# Fitting a minibinder to excinuclease ABC subunit C

This site on excinuclease ABC subunit C from Sphingomonadaceae mixes nonpolar helical surface with a strand, polar loops and charged side chains. A binder has to cover the greasy parts while finding partners for any polar groups it buries.

The target sequence, possibly one domain of the protein: MKRAYLYIMTNKPFGTLYIGMTNTLPARIFQHKNGTGSDFCRKNGLDRLVYIEEYSSPHEAIRREKAMKAWKRRWKTDLIIKANPGWRDLWDDLNA

The starting 83-residue minibinder: SEDAIIDFMKNALIKNGVASKKDAEKMVEKHRPFFKKLLAKGKFEMFLQVFFAAAASVSKSKPALLSLASKYGVDFKYDSDDD

Predicted starting complex, target first:
Amino acid sequence: MKRAYLYIMTNKPFGTLYIGMTNTLPARIFQHKNGTGSDFCRKNGLDRLVYIEEYSSPHEAIRREKAMKAWKRRWKTDLIIKANPGWRDLWDDLNA
Amino acid sequence: SEDAIIDFMKNALIKNGVASKKDAEKMVEKHRPFFKKLLAKGKFEMFLQVFFAAAASVSKSKPALLSLASKYGVDFKYDSDDD
């Protein structure tokens, strides 16, 4: 099975946003949280997972990632608020 | 026990040439409390993913790492890493 995930990392509510995709979500978020993921996440302290979308195809997740990276910031923050109004770290849900 | 599972996986890294004994031991001891937490909760798939994510940071052979990870169902095929 080829699940893929689009996700958004941040440092705080309404903070700096990092949009990524992966087929191994726990592994990738673990890397970001430990400073061994992207340099952008490490340098900006983006260790909070605030948004996830699941896809049955990596190509769909890639397409979504590219589209969302071109969005206005307000559209990205509105998307997060709609799904996760408290800006909770969803890592806790994966870890529960 | 959780410690036995973790040590088995550490030794697999060493036996398969993924990491040196010293590097594997250092990595495992750094993350052992978290690994035990996941295993105690029965989150074996998550444990495997984070274990191999941690192993990647100390790996001396990417092919050996990917091969071993794949045997345990962890495939690092699709990561966007746009820094």
């Amino acid at each position: 099975m080829k699940r893929a995930y689009l996700y958004i990392m941040t440092n705080k509510p309404f903070g700096t946003l990092y949009i990524g995709m992966t087929n191994t979500l726990p592994a990738r978020i673990f890397q970001h949280k430990n400073g061994t993921g992207s340099d952008f996440c490490r340098k900006n302290g983006l260790d909070r997972l605030v948004y996830i979308e699941e896809y049955s195809s990596p190509h769909e997740a890639i397409r979504r990632e590219k589209a969302m990276k071109a969005w206005k910031r307000r559209w990205k923050t509105d998307l997060i608020i709609k799904a996760n109004p408290g800006w909770r770290d969803l890592w806790d849900d994966l870890n529960a | 026990s959780e410690d036995a599972i973790i040590d088995f996986m550490k030794n697999a890294l060493i036996k398969n040439g993924v990491a040196s004994k010293k590097d594997a031991e250092k990595m495992v001891e750094k993350h052992r409390p978290f690994f035990k937490k996941l295993l105690a909760k029965g989150k074996f798939e998550m444990f495997l993913q984070v274990f191999f994510a941690a192993a990647a940071s100390v790996s001396k052979s990417k092919p050996a790492l990917l091969s071993l990870a794949s045997k345990y169902g962890v495939d690092f095929k699709y990561d966007s890493d746009d820094d």

All structures and outcomes here are computed, not measured. Each trial mutates the best design so far, the reference. Mutated residues always belong to the binder, and the residues they contact belong to the target.

## Trial 1: Gln49 to Lys, Val74 to Ile

The takeaway for this pair is that predicted binding deteriorates sharply. Gln49, on helix 3, lies against Thr24, Pro26 and Ala27 and hydrogen-bonds to the Ala27 backbone, while loop residue Val74 has no lasting contact. The variant cannot be placed reliably. Lysine may fit the glutamine's niche poorly, but the two mutations are not separated.

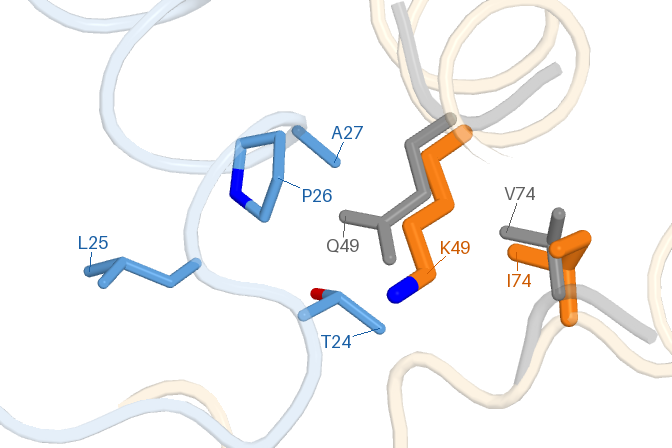
Gln49 to Lys and Val74 to Ile near target Thr24, Pro26 and Ala27, with old side chains gray, new ones orange and target residues blue. Throughout, dashed lines are the polar contacts of just the one model drawn; the description keeps to bonds found in a majority of the models.

## Trial 2: Asp81 to Ser

The predicted verdict on Asp81 to Ser is inconsequential. Serine gives up this tail position's salt bridge to Arg28 and finds no steady replacement. The ion pair may be worth little because water competes for both charges. The reference stays.

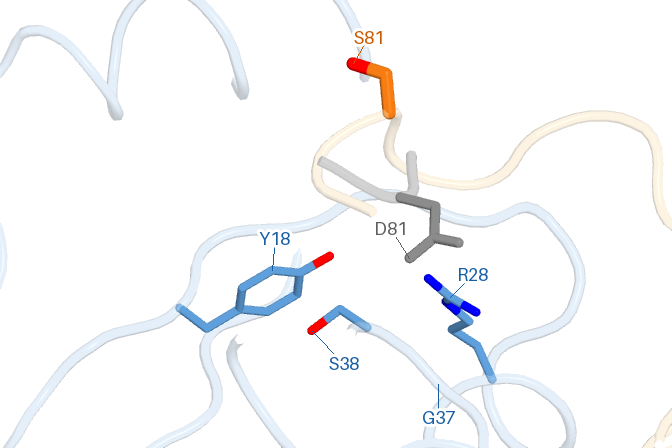
Asp81 to Ser with target Tyr18 and Arg28.

## Trial 3: Phe34 to Leu, Tyr78 to Gly

Together these are a predicted regression from the reference. On helix 2, leucine keeps Phe34's contact with Phe30 but loses Trp91 and Asn95. In the tail, Tyr78 rests on Met21, Asn23 and Pro58 and pairs backbones with Asn23, whereas glycine only grazes the surface. Either loss could explain the result.

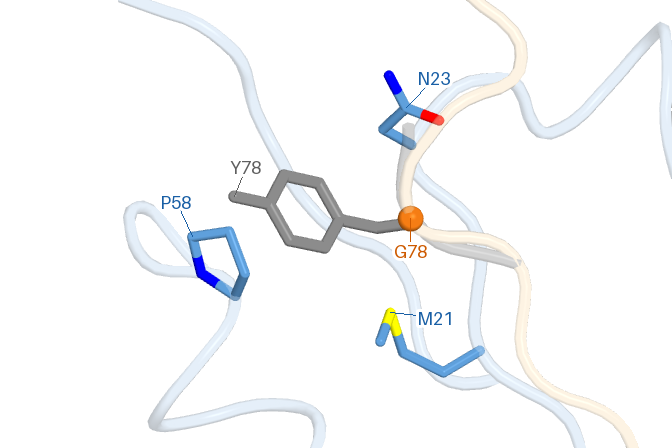
Tyr78 to Gly with target Met21, Asn23 and Pro58.

## Trial 4: Phe76 to Met

Phe76 to Met yields a looser binder in the model. The ring of this loop residue sits on Thr24 and Ala27; methionine merely brushes the area, and binder Tyr78 loses a backbone hydrogen bond to Asn23. A rigid, flat side chain probably helps seat the tail.

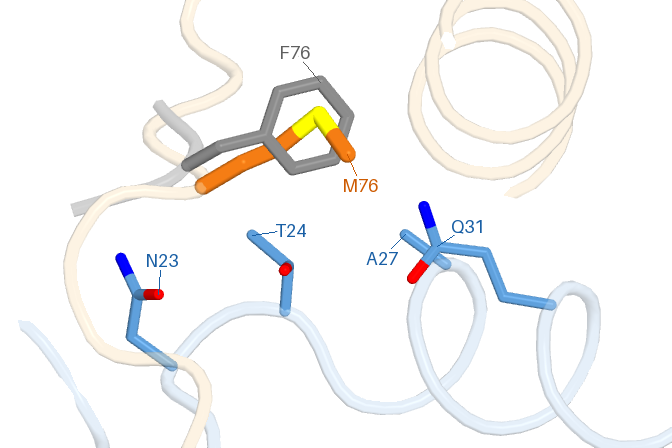
Phe76 to Met with target Asn23, Thr24, Ala27 and Gln31.

## Trial 5: His31 to Lys

The His31 to Lys variant shows reduced predicted binding. Lysine keeps this helix 2 position's contact with Phe30 and adds a hydrogen bond to Asn34, though binder Phe76 slips off Thr24. Histidine's ring may suit the aromatic neighbor better than a flexible chain does.

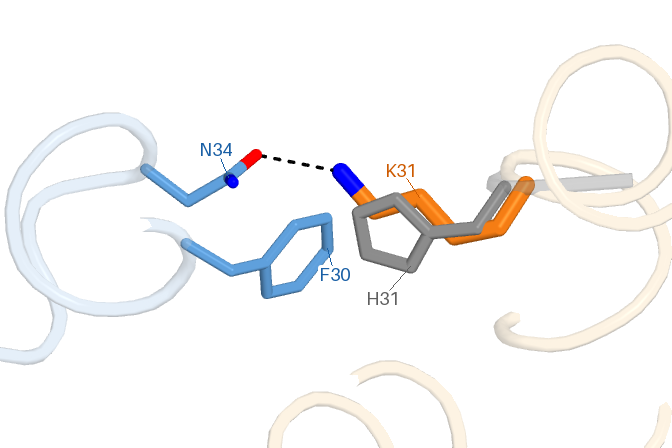
His31 to Lys with target Phe30 and Asn34.

## Trial 6: Val50 to Tyr

Built into the reference, Val50 to Tyr greatly loosens predicted binding. Valine, on helix 3, sits against Phe30, and with tyrosine no dependable complex emerges. The likely trouble is too much bulk between the helices.

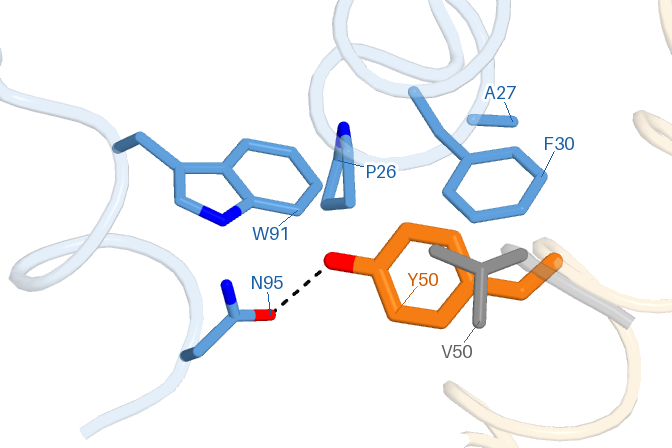
Val50 to Tyr with target Pro26, Phe30 and Trp91.

## Trial 7: Ser57 to Ala, Asp79 to Asn

With this pair, predicted binding improves. Position 57, on helix 3, still touches Thr36, and position 79, in the tail, still hydrogen-bonds to Thr22. Alanine favors helices and asparagine removes a charge, so either might help, but no new contact explains the gain. Both are carried forward.

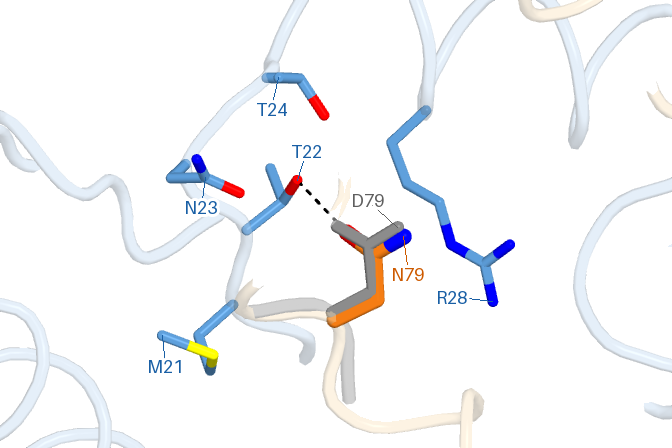
Asp79 to Asn with target Thr22, Asn23 and Arg28.

## Trial 8: Leu38 to Phe, Gln49 to Asn

The computed verdict here is strongly detrimental, with no credible binding pose. Leu38, on helix 2, only skims Asn95, so a ring there might disturb the binder's own packing. Asparagine at 49 may be too short to reach the Ala27 backbone as glutamine does.

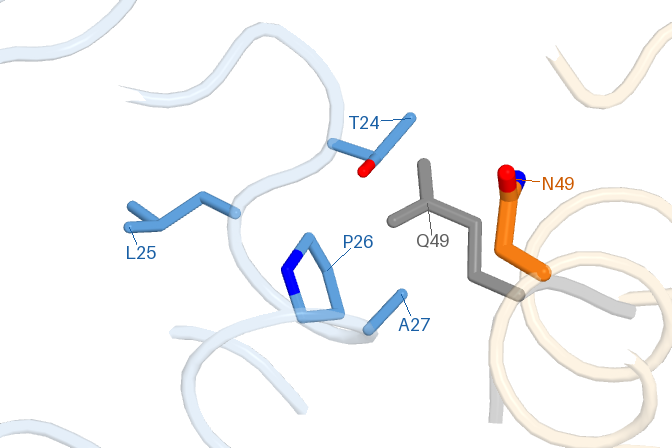
Gln49 to Asn with target Thr24, Pro26 and Ala27.

## Trial 9: Phe76 to Leu, Asn79 to Ile

This pair is a large predicted regression. Leucine loses the ring's hold on Thr24 and Ala27, and isoleucine trades the Thr22 hydrogen bond for contact with Met21. Between them, binder Tyr78 comes away from Asn23, suggesting that the tail is unseated.

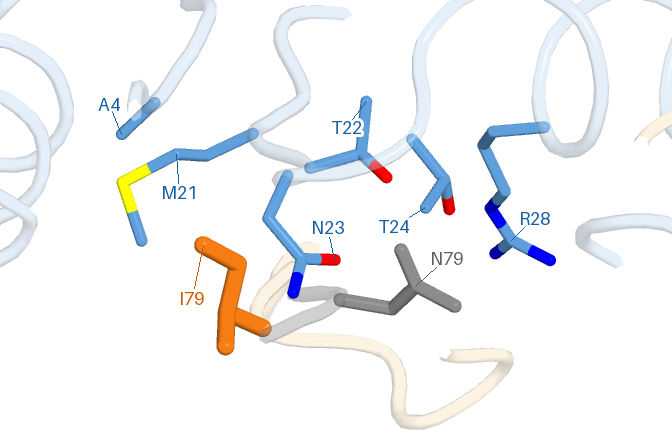
Asn79 to Ile with target Met21, Thr22 and Asn23.

## Trial 10: Val50 to Phe, Ala53 to Pro

These mutations yield a much looser binder in the prediction, and its placement is uncertain. Phenylalanine again puts a large ring where valine meets Phe30. Proline, replacing an alanine that lies on Ala27 and Gln31, probably distorts helix 3. Either could suffice.

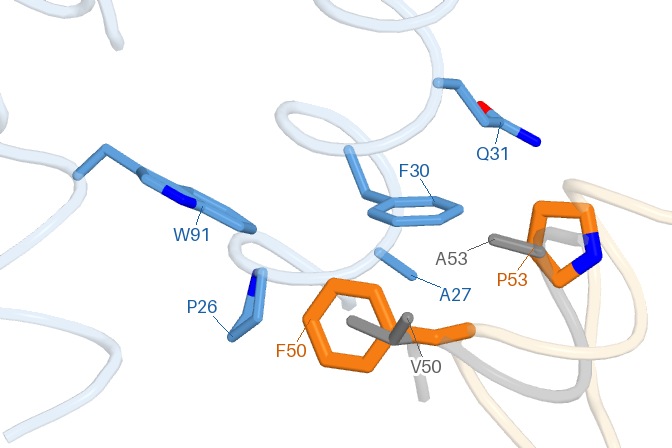
Val50 to Phe and Ala53 to Pro with target Ala27, Phe30 and Gln31.

## Trial 11: Lys77 to Phe, Asn79 to Tyr

This variant shows reduced modelled binding. Phe77 engages Asn23, which the lysine hardly reached, and Tyr79 swaps the Thr22 hydrogen bond for packing on Met21 and Ile62. Binder Tyr78 again loses its backbone pairing with Asn23, and the added nonpolar contact apparently cannot compensate.

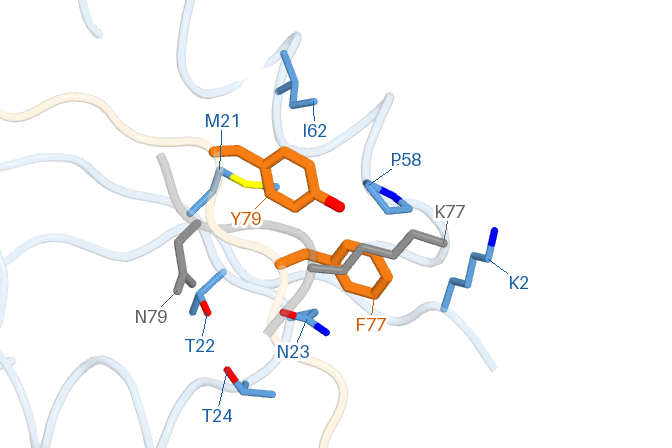
Asn79 to Tyr and Lys77 to Phe with target Met21, Thr22, Asn23 and Ile62.

## Trial 12: Lys37 to Ser

Lys37 to Ser tightens predicted binding and joins the reference. Neither side chain at this helix 2 position touches the target consistently. Binder Asp81 gains a contact with Tyr18, but that distant change offers no clear explanation.

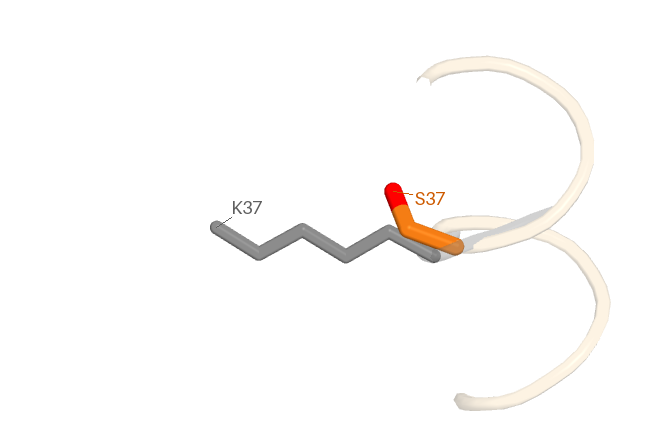
Lys37 to Ser, with no target residue close enough to draw.

## Trial 13: Ser80 to Leu

With Ser80 to Leu, predicted binding deteriorates. Serine's hydroxyl hydrogen-bonds to Glu65 and the Met21 backbone. Leucine keeps the main-chain pairing with Met21 and adds packing on Ile62, but cannot make the hydroxyl's bonds, which seem to matter more at this tail position.

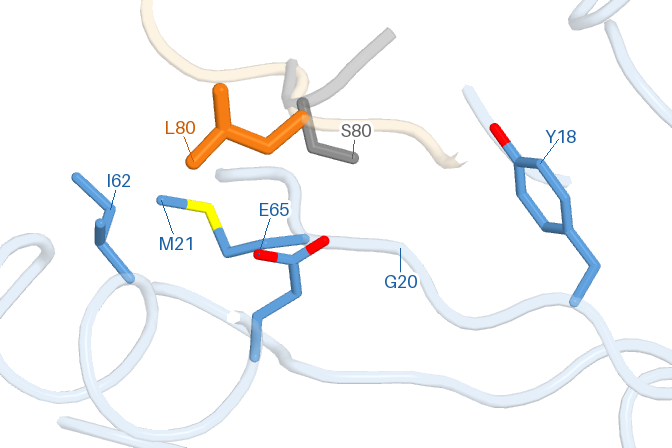
Ser80 to Leu with target Met21, Ile62 and Glu65.

## Trial 14: His31 to Ile, Asp75 to Ser

The predicted verdict on this pair is severely detrimental. Ile31 still meets Phe30, and loop residue 75 keeps its backbone hydrogen bond to Asn23. However, binder Phe76 lifts off both Thr24 and Ala27. That may be the cost, though we cannot say which mutation causes it.

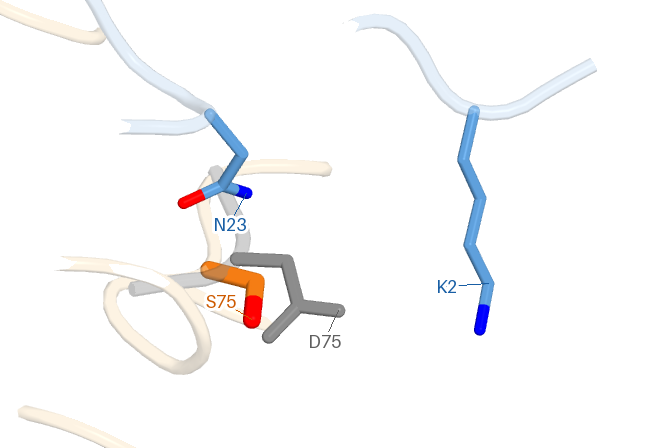
Asp75 to Ser with target Lys2 and Asn23.

## Trial 15: Ala57 to Leu, Asp75 to Met

In the model, these fall far behind the reference. Leu57 still touches Thr36, and Met75 retains the backbone bond to Asn23, so the contacts do not explain the drop. Crowding at 57 or losing the carboxylate at 75 are both possibilities.

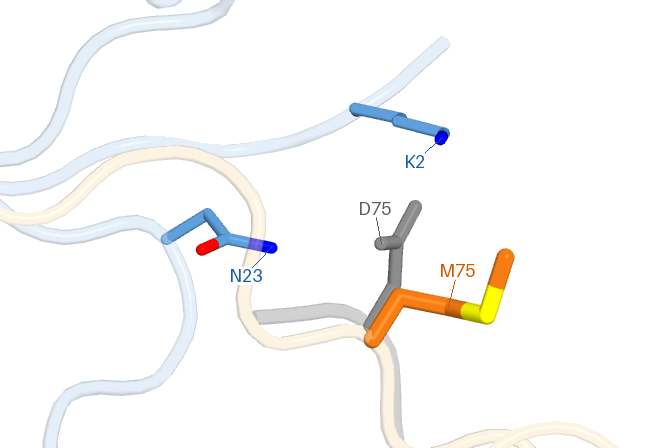
Asp75 to Met with target Lys2 and Asn23.

## Trial 16: Phe8 to Lys, Ser59 to Met

This pair yields a tighter predicted binder and is carried forward. Position 8, on helix 1, and position 59, in a loop, have no stable target contact before or after. Binder Lys43 gains a hydrogen bond to the Leu94 backbone, but so it did in trial 15. The benefit is presumably indirect.

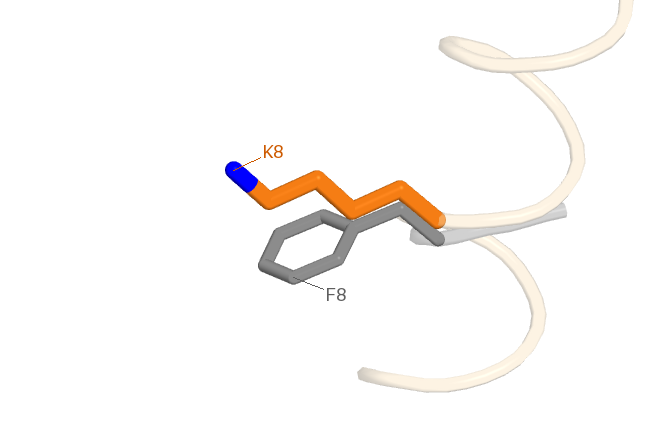
Phe8 to Lys, with no target residue close enough to draw.

## Trial 17: Lys43 to Val, Tyr78 to Leu

The variant shows weaker predicted binding. Loop residue Lys43 hydrogen-bonds to the Leu94 and Ala96 backbones at the target's C-terminal end. Valine cannot, and binder Lys41 also loses its bond to the Asn95 backbone. Leu78 keeps the tyrosine's contacts and adds Ile62, so suspicion falls on position 43, without proof.

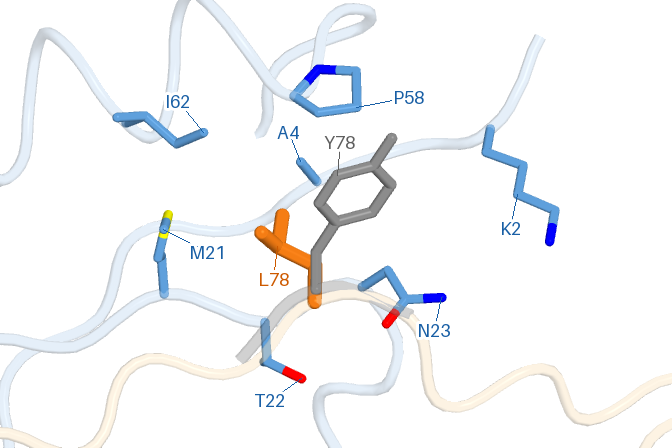
Tyr78 to Leu with target Met21, Asn23, Pro58 and Ile62.

## Trial 18: Val50 to Ala

Introduced into the reference, Val50 to Ala greatly loosens predicted binding. Valine by now touches both Pro26 and Phe30, while alanine reaches only Phe30. Since tyrosine also fares badly, this spot appears to need a close match in size.

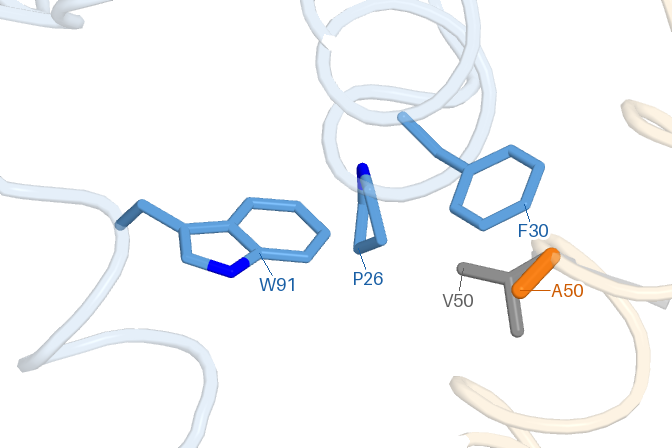
Val50 to Ala with target Pro26, Phe30 and Trp91.

## The final design

The best design, from trial 16, carries Phe8 to Lys, Lys37 to Ser, Ser57 to Ala, Ser59 to Met and Asp79 to Asn. It is predicted to bind far better than the start, with a confidently modelled interface.

Its sequence: SEDAIIDKMKNALIKNGVASKKDAEKMVEKHRPFFKSLLAKGKFEMFLQVFFAAAAAVMKSKPALLSLASKYGVDFKYNSDDD

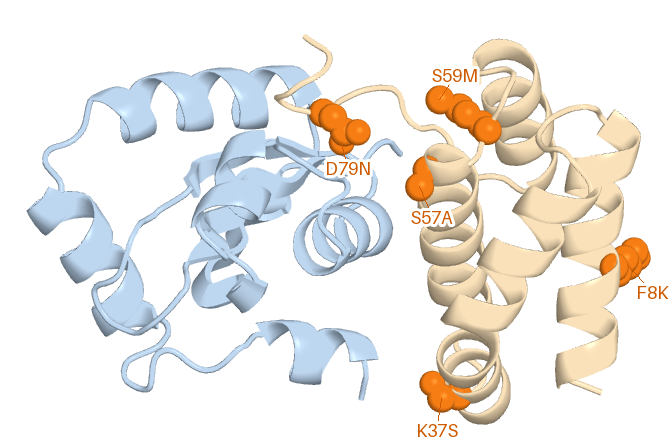
The final complex, with the target pale blue, the binder pale orange and side chains that differ from the start as orange spheres.

## What this target wants

On the target's helical face, the predictions favor closely fitted packing around Pro26, Phe30 and Trp91. The binder supplies it with valine at 50, supported by His31, Phe34, Met46 and small alanines at 53, 54 and 57. Gln49 and Lys43 add hydrogen bonds to the target's backbone, though both were changed only in pairs and Met46 is untested.

Along the target's stretch from Met21 to Thr24, the predictions favor a tail with an aromatic ring at 76, a sizeable hydrophobic side chain at 78 with its backbone paired to Asn23, and small hydrogen-bonding residues at 79 and 80. The salt bridge from binder Asp81 looks dispensable.

They disfavor shrinking or enlarging position 50, replacing the rings at 31 and 76, and trading the tail's hydrogen bonds for nonpolar bulk. Proline in helix 3 and loss of Asp75 also appear risky, on evidence from pairs alone. The predicted gains come from conservative changes at the interface and from positions outside it, all leaving the central contacts in place.